Fitting a minibinder to a Bacteroidota DUF4174 domain-containing protein

The surface covered on this target, a DUF4174 domain-containing protein from Bacteroidota, lay where helices met strands. It combined isoleucine and tyrosine side chains with charged residues and exposed backbone. Nothing here was measured: both the structures and the outcomes were computed predictions.

Target sequence: MKKIALILLTALSISANAQTKQSNMKEQKNYTIMLLMNATAKWLSLNRAERSAFFEKEVIPIFSKVGENTKINLYDSEYFHSSVSDFMIINTTHLDEYELIIELLRDTKIYGAPYFDIKDIIIGQENLFESFNEKFKSFN

Starting binder, 69 residues: MTFAELFARHEAAEDPDEESLALRMLQVYFKIRFGVLPPPEDVELLEAEGISFDGFDEREREVMRRALQ

Backbone model:
């Protein structure tokens, strides 16, 4: 009797609101990080074989240190943007895996030579885009 | 200031505003670590929140000096 009434009230509360802590505590946060880069003269002085060797020996092993919780994609943007030659997109549910990658990359010639100037770092959380889409549709 | 300290604040936050604040501070932290010039209001935010800049090297300290000029 008391337990049935409590279950009904709990169910109504969940269905009626979007601010319950129970709802927020079950969500695992997804993060997207964009690392915007511009190649330096030192990088551009390397030939194709030297660039490939650097990626294979120094960069790819770093990416291999993270598991299924983190996905890393590299993009060439030199033909589309005058001051960002490349960018990296990191999708992760574990910001400590992102932190590991960034600190290890900082210890390479990417930062040390440098081969790339870092133009910006953008960190976003999943679900902000869905909220924007809903508001945009209501204006139209 | 360390990643672990800022990340623990972010993970412990129950209020969405506190969660977003900690994430903003993490973004500023990573910008400084990579030599990216944050807006001066973001550096001032770290100072107002009592975040220590101890342990930053000279390159990182120069980024912060430029951001606050």
């Amino acid at each position: 009797m008391k337990k049935i009434a409590l279950i009904l009230l709990t169910a109504l509360s969940i269905s009626a609101n979007a601010q319950t802590k129970q709802s927020n505590m079950k969500e695992q946060k997804n993060y997207t990080i964009m690392l915007l880069m511009n190649a330096t003269a030192k990088w551009l002085s390397l030939n194709r074989a030297e660039r490939s060797a650097f990626f294979e020996k120094e960069v790819i092993p770093i990416f291999s240190k993270v598991g299924e919780n983190t996905k890393i994609n590299l993009y060439d943007s030199e033909y589309f943007h005058s001051s960002v030659s490349d960018f990296m997109i990191i999708n992760t549910t574990h910001l400590d895996e992102y932190e590991l990658i960034i600190e290890l990359l900082r210890d390479t010639k990417i930062y040390g030579a440098p081969y790339f100037d870092i133009k910006d770092i953008i960190i976003g959380q999943e679900n902000l885009f869905e909220s924007f889409n809903e508001k945009f549709k209501s204006f139209n | 200031m360390t990643f672990a300290e800022l990340f623990a604040r972010h993970e412990a936050a129950e209020d969405p505003d506190e969660e977003s604040l900690a994430l903003r501070m993490l973004q500023v932290y990573f910008k400084i670590r990579f030599g990216v010039l944050p807006p001066p209001e973001d550096v001032e935010l770290l100072e107002a929140e009592g975040i220590s800049f101890d342990g930053f090297d000279e390159r990182e300290r120069e980024v912060m000096r430029r951001a606050l000029q």

The binder's second helix supplied much of the starting interface, including Leu23, Phe30 and Phe34. Each trial was made on the best design so far, called the baseline, and compared with it. All swaps were in the binder.

1. Phe3 to Lys with Val36 to Asn left predicted binding about the same. In the first helix, Lys3 gave up packing against the target's Leu95 and Asp96 but formed a salt bridge with Glu99. Loop residue Asn36 traded packing on target Ile118 and Asp120 for hydrogen bonds to the backbone of Ile118 and Lys119. Polar gains may have offset the lost packing, and neither swap was kept.

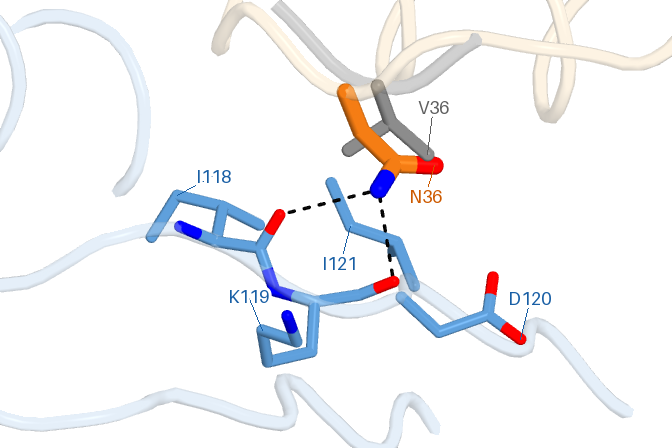
Val36 to Asn, with the old side chain gray, the new one orange, and target Ile118, Lys119, Asp120 and Ile121 blue. In every panel, a dashed line is a polar contact in that particular model; the text goes by what most predictions agree on, which may be fewer bonds.

2. Phe34 to Met and Arg59 to Lys gave a comparable predicted binder, so the baseline stayed. Flexible, nonpolar methionine retained the ring's contacts with target Ile102, Arg106, Ile118 and Ile121, losing only Tyr111. In the fourth helix, Lys59 rested against that tyrosine as arginine had.

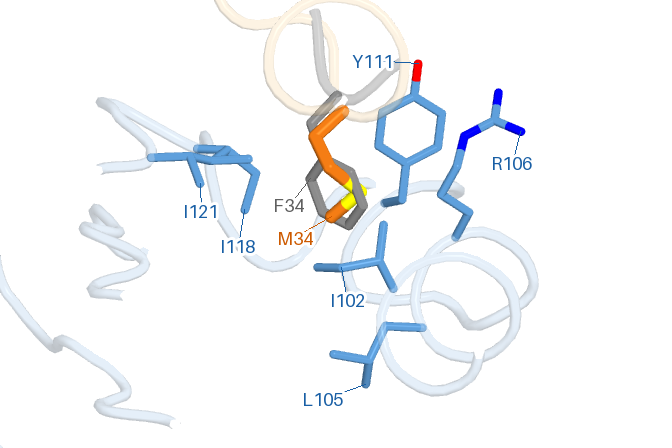
Phe34 to Met among target Ile102, Arg106, Tyr111, Ile118 and Ile121.

3. Lys31 to Trp plus Val36 to Asn made a far poorer predicted binder and was discarded. The complex could not be modelled reliably, leaving the new contacts unknown. Asn36 had been tolerated in trial 1, so suspicion fell on position 31, where a bulky neutral ring replaced the salt-bridge partner of target Asp120.

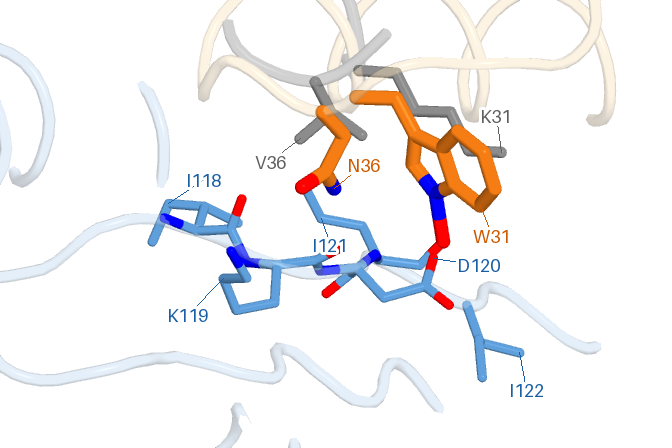
Lys31 to Trp and Val36 to Asn beside target Ile118 through Ile122.

4. With Leu23 to Tyr and Phe30 to Arg, the design was a poorer predicted binder and was dropped. Leu23 had lain against target Tyr31, Ile123 and Gln125, and Phe30 against Tyr98, Glu99 and Ile123. Extra bulk or charge may have suited these partly nonpolar sites badly, but no dependable pose emerged to show it.

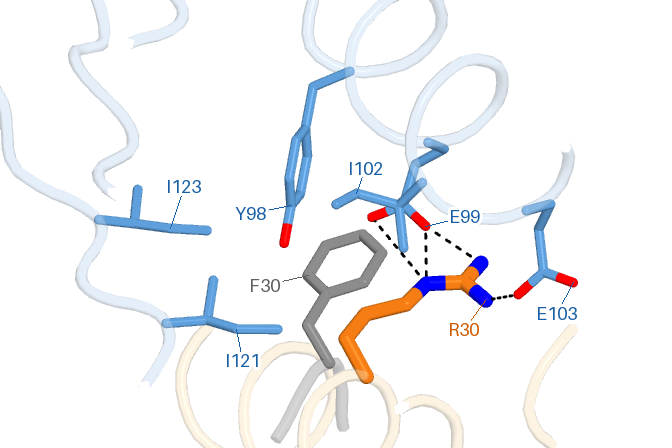
Phe30 to Arg near target Tyr98, Glu99, Ile102 and Ile123.

5. Swapping Arg33 to Asn and Val36 to Tyr produced a far poorer predicted binder, and the baseline held. Arg33 had formed a salt bridge with target Glu103 and packed against Arg106, which short, neutral asparagine would struggle to match. Tyr36 might also have crowded the target near Ile118. The binder's placement was too uncertain to separate these explanations.

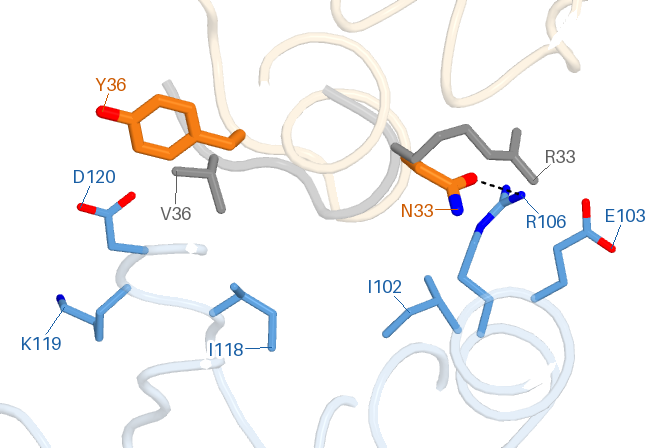
Arg33 to Asn and Val36 to Tyr, with target Glu103, Arg106, Ile118 and Asp120.

6. Phe7 to Gln and Phe30 to Ile made little difference to predicted binding and were not retained. Gln7 exchanged packing on target Leu95 for a hydrogen bond to Glu99. The smaller Ile30 touched only Tyr98 of the target, suggesting that a ring was not essential in this setting.

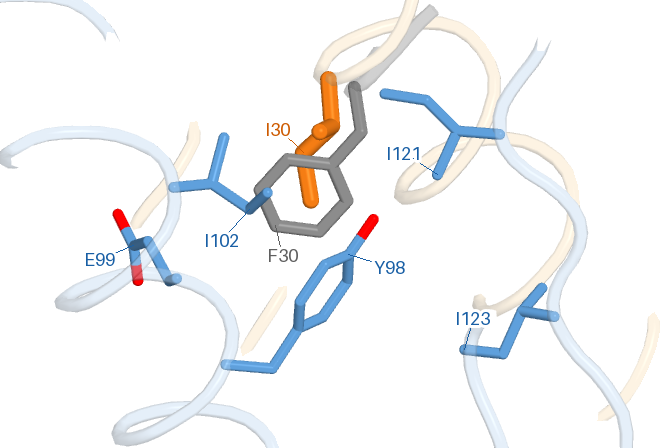
Phe30 to Ile facing target Tyr98, Glu99, Ile102 and Ile123.

7. Phe30 to His together with Phe34 to Met yielded a better predicted binder, which became the baseline. His30 hydrogen-bonded to target Tyr98 and reached Ile102 in place of Ile123, while Met34 behaved as in trial 2. Binder Leu26 also settled against target Leu95 and Tyr98. Since Met34 had brought no gain alongside Lys59, histidine's polar ring seemed the likelier contributor, though it was not tested alone.

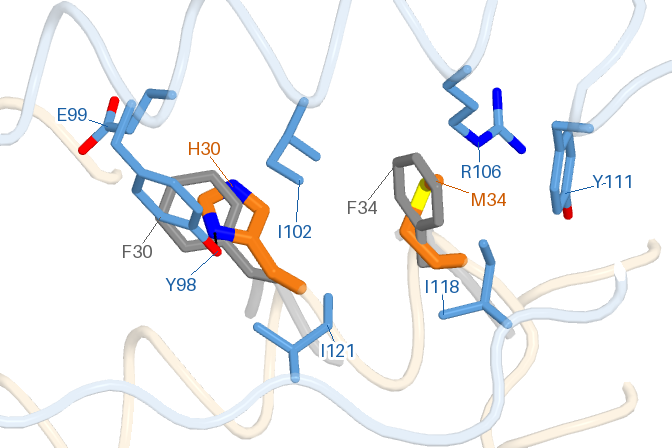
Phe30 to His and Phe34 to Met, with target Tyr98, Ile102, Arg106 and Ile118.

8. His30 to Arg and Arg33 to Glu resulted in a poorer predicted binder, and both were set aside. Arg30 gained a salt bridge to target Glu99 but lost Tyr98 and Ile102. Glu33 made backbone hydrogen bonds with target Arg106 and Tyr111 but forfeited the Glu103 bridge. The new charge pair apparently did not repay those losses.

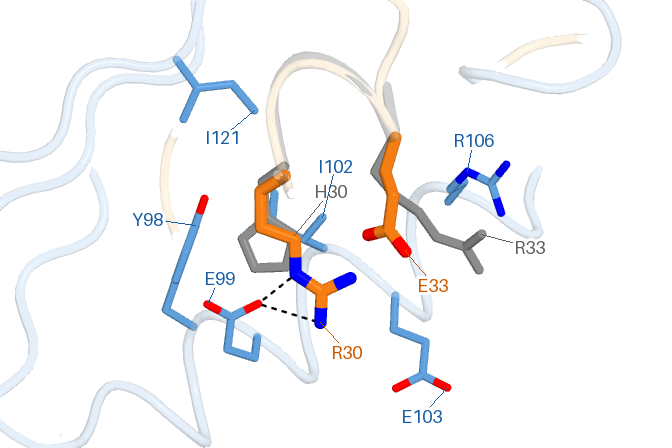
His30 to Arg and Arg33 to Glu opposite target Tyr98, Glu99, Glu103 and Arg106.

9. After His30 to Val and Met34 to Trp, predicted binding was roughly unchanged, and the baseline stood. Trp34 kept methionine's contacts and extended to target Leu105, Ile110 and Tyr111. Val30 merely packed against target Tyr98, without the hydrogen bond. A gain at one site may have masked a loss at the other.

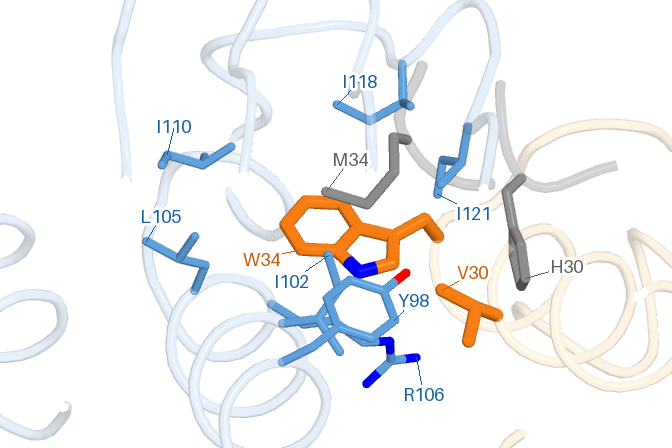
His30 to Val and Met34 to Trp amid target Tyr98, Ile102, Leu105 and Ile110.

10. Phe3 to Met with Gln27 to Asn gave a better predicted binder, and both were carried forward. Position 3 only grazed target Glu99 before and after. The shorter amide at 27 hydrogen-bonded to the target backbone at Ile121 instead of Ile123, and binder His10 regained a hydrogen bond to target Tyr31 lost in trial 7. The helices may have seated more comfortably, but neither swap could be credited separately.

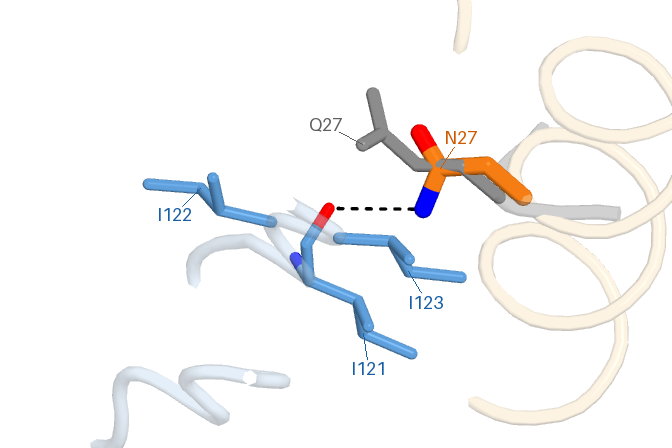
Gln27 to Asn alongside target Ile121, Ile122 and Ile123.

11. The design carrying Leu23 to Arg and Lys31 to Arg was a far poorer predicted binder and went no further. Arg23 hydrogen-bonded to target Gln125 but abandoned leucine's packing on Tyr31 and Ile123. Arg31 preserved the bridge to target Asp120 while losing Ile121. Lost nonpolar contact along the strands was a plausible cause.

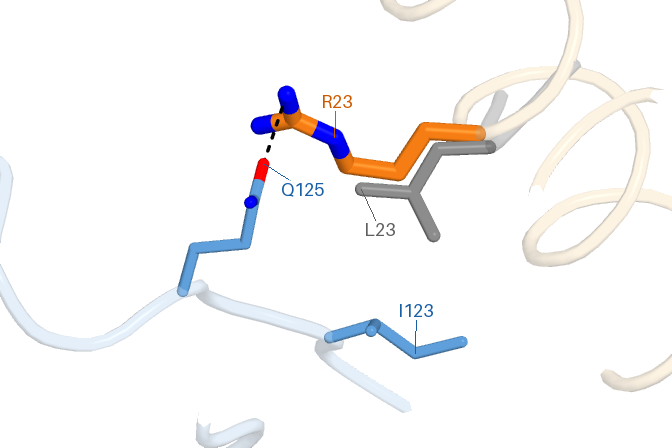
Leu23 to Arg by target Ile123 and Gln125, with the old binder laid onto the new pose.

12. Ser20 to Ala and His30 to Trp made a better predicted binder, the next baseline. Neither residue at position 20 touched the target consistently. His30 had by now been packing only on target Tyr98 and Glu99, whereas Trp30 also spanned Ile102 and Ile123 and hydrogen-bonded to Glu99. A broad ring with an NH donor seemed well suited to this mixed surface, although alanine could also have steadied the helix.

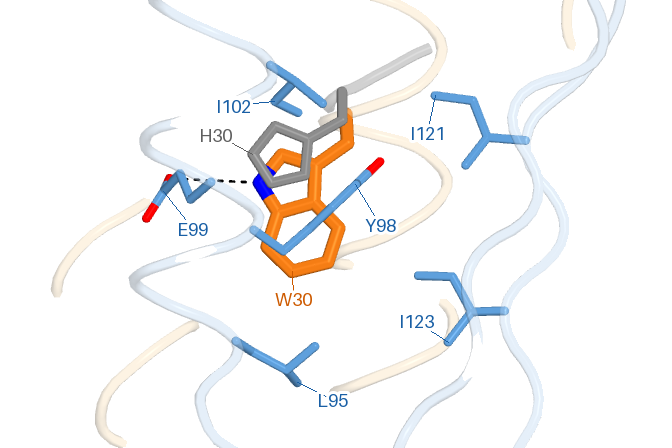
His30 to Trp with target Tyr98, Glu99, Ile102 and Ile123.

13. Trp30 to Phe combined with Lys31 to Tyr led to a far poorer predicted binder and was rejected. Phe30 lost target Ile123 and the hydrogen bond to Glu99. Tyr31 hydrogen-bonded to target Asp120 and the Ile121 backbone, but could not form a salt bridge. Either the smaller ring or the missing charge could have mattered.

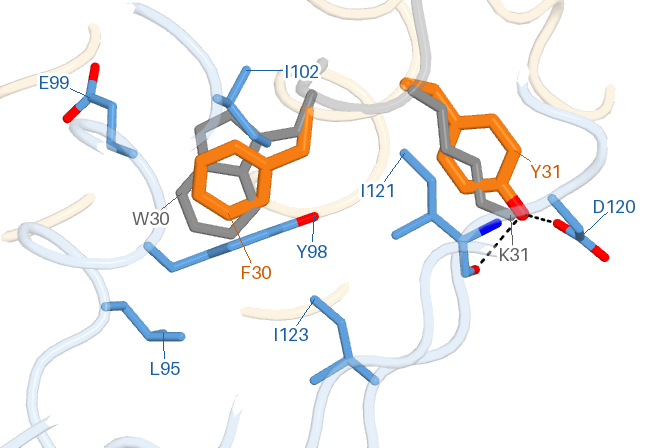
Trp30 to Phe and Lys31 to Tyr near target Tyr98, Glu99, Asp120 and Ile121.

14. Asp17 to Ser and Asp57 to Tyr left the design a poorer predicted binder, so neither stayed. Position 17 had no lasting target contact in either form. Loop residue Asp57 had paired with target Arg106, which tyrosine only brushed, suggesting that the negative charge was useful there.

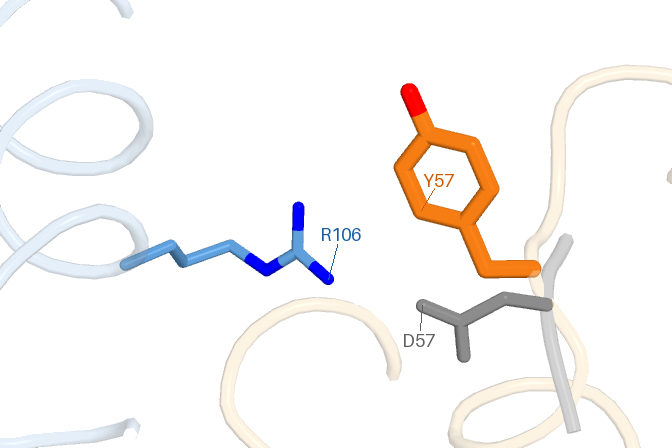
Asp57 to Tyr next to target Arg106.

15. From Glu11 to Gln and Glu60 to Asp came a better predicted binder, adopted as the baseline. Gln11 skimmed target Tyr31, where glutamate had made no steady contact, and the shorter Asp60 preserved the bridge to target Arg106. Binder His10 and Trp30 gained packing on target Tyr31 and Leu95, respectively. The swapped residues' own contacts did not readily explain the result.

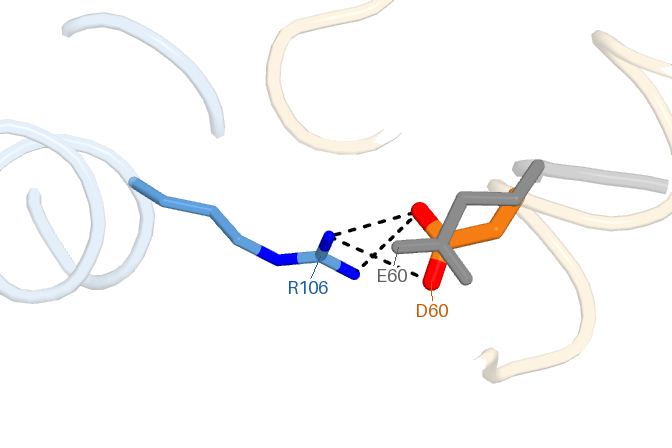
Glu60 to Asp beside target Arg106.

16. Trp30 to Glu with Lys31 to Leu produced a far poorer predicted binder, leaving the baseline intact. Glu30 still touched target Tyr98 and Ile102, but lost tryptophan's wider contacts and put negative charge near Glu99 and Glu103. Leu31 lay against target Asp120 and Ile121 without a salt bridge. Repulsion and lost charge pairing may both have contributed.

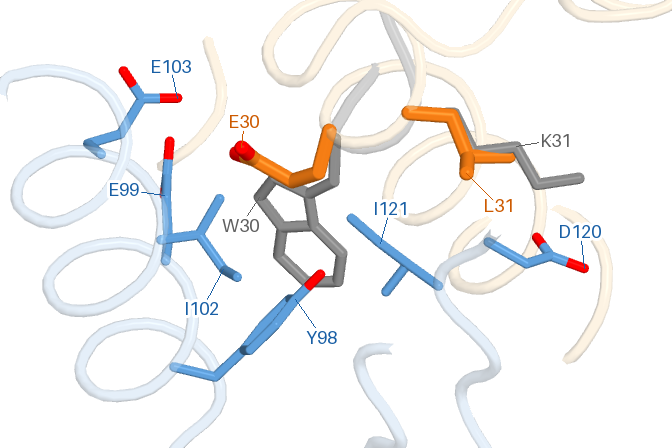
Trp30 to Glu and Lys31 to Leu near target Glu99, Glu103 and Asp120, with the old binder laid onto the new pose.

The best design overall came from trial 15. It carried Met3, Gln11, Ala20, Asn27, Trp30, Met34 and Asp60, and was a far better predicted binder than the start, with a confidently modelled interface.

Final sequence: MTMAELFARHQAAEDPDEEALALRMLNVYWKIRMGVLPPPEDVELLEAEGISFDGFDERDREVMRRALQ

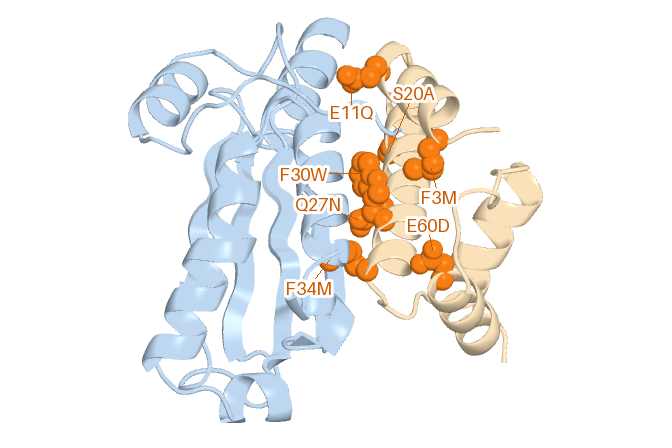
The whole final complex, with the target pale blue, the binder pale orange and side chains that differ from the start as orange spheres.

The predictions favored a second helix that covered the target's nonpolar surface while satisfying its polar groups. That meant leucine at binder position 23, a short amide at 27 to reach the strand backbone, and a hydrogen-bonding ring at 30, tryptophan in the best design. Position 34 accommodated large nonpolar side chains, whether methionine, phenylalanine or tryptophan.

Around that core, the favored designs kept complementary charges: binder Lys31 with target Asp120, binder Arg33 with target Glu103, and acids at binder 57 and 60 with target Arg106. The predictions argued against a charge at 30, a larger polar residue at 23, removing the charge pairs at 33 or 57, and replacing Lys31, even with arginine. Because every trial paired its swaps, these preferences for single positions remained inferences.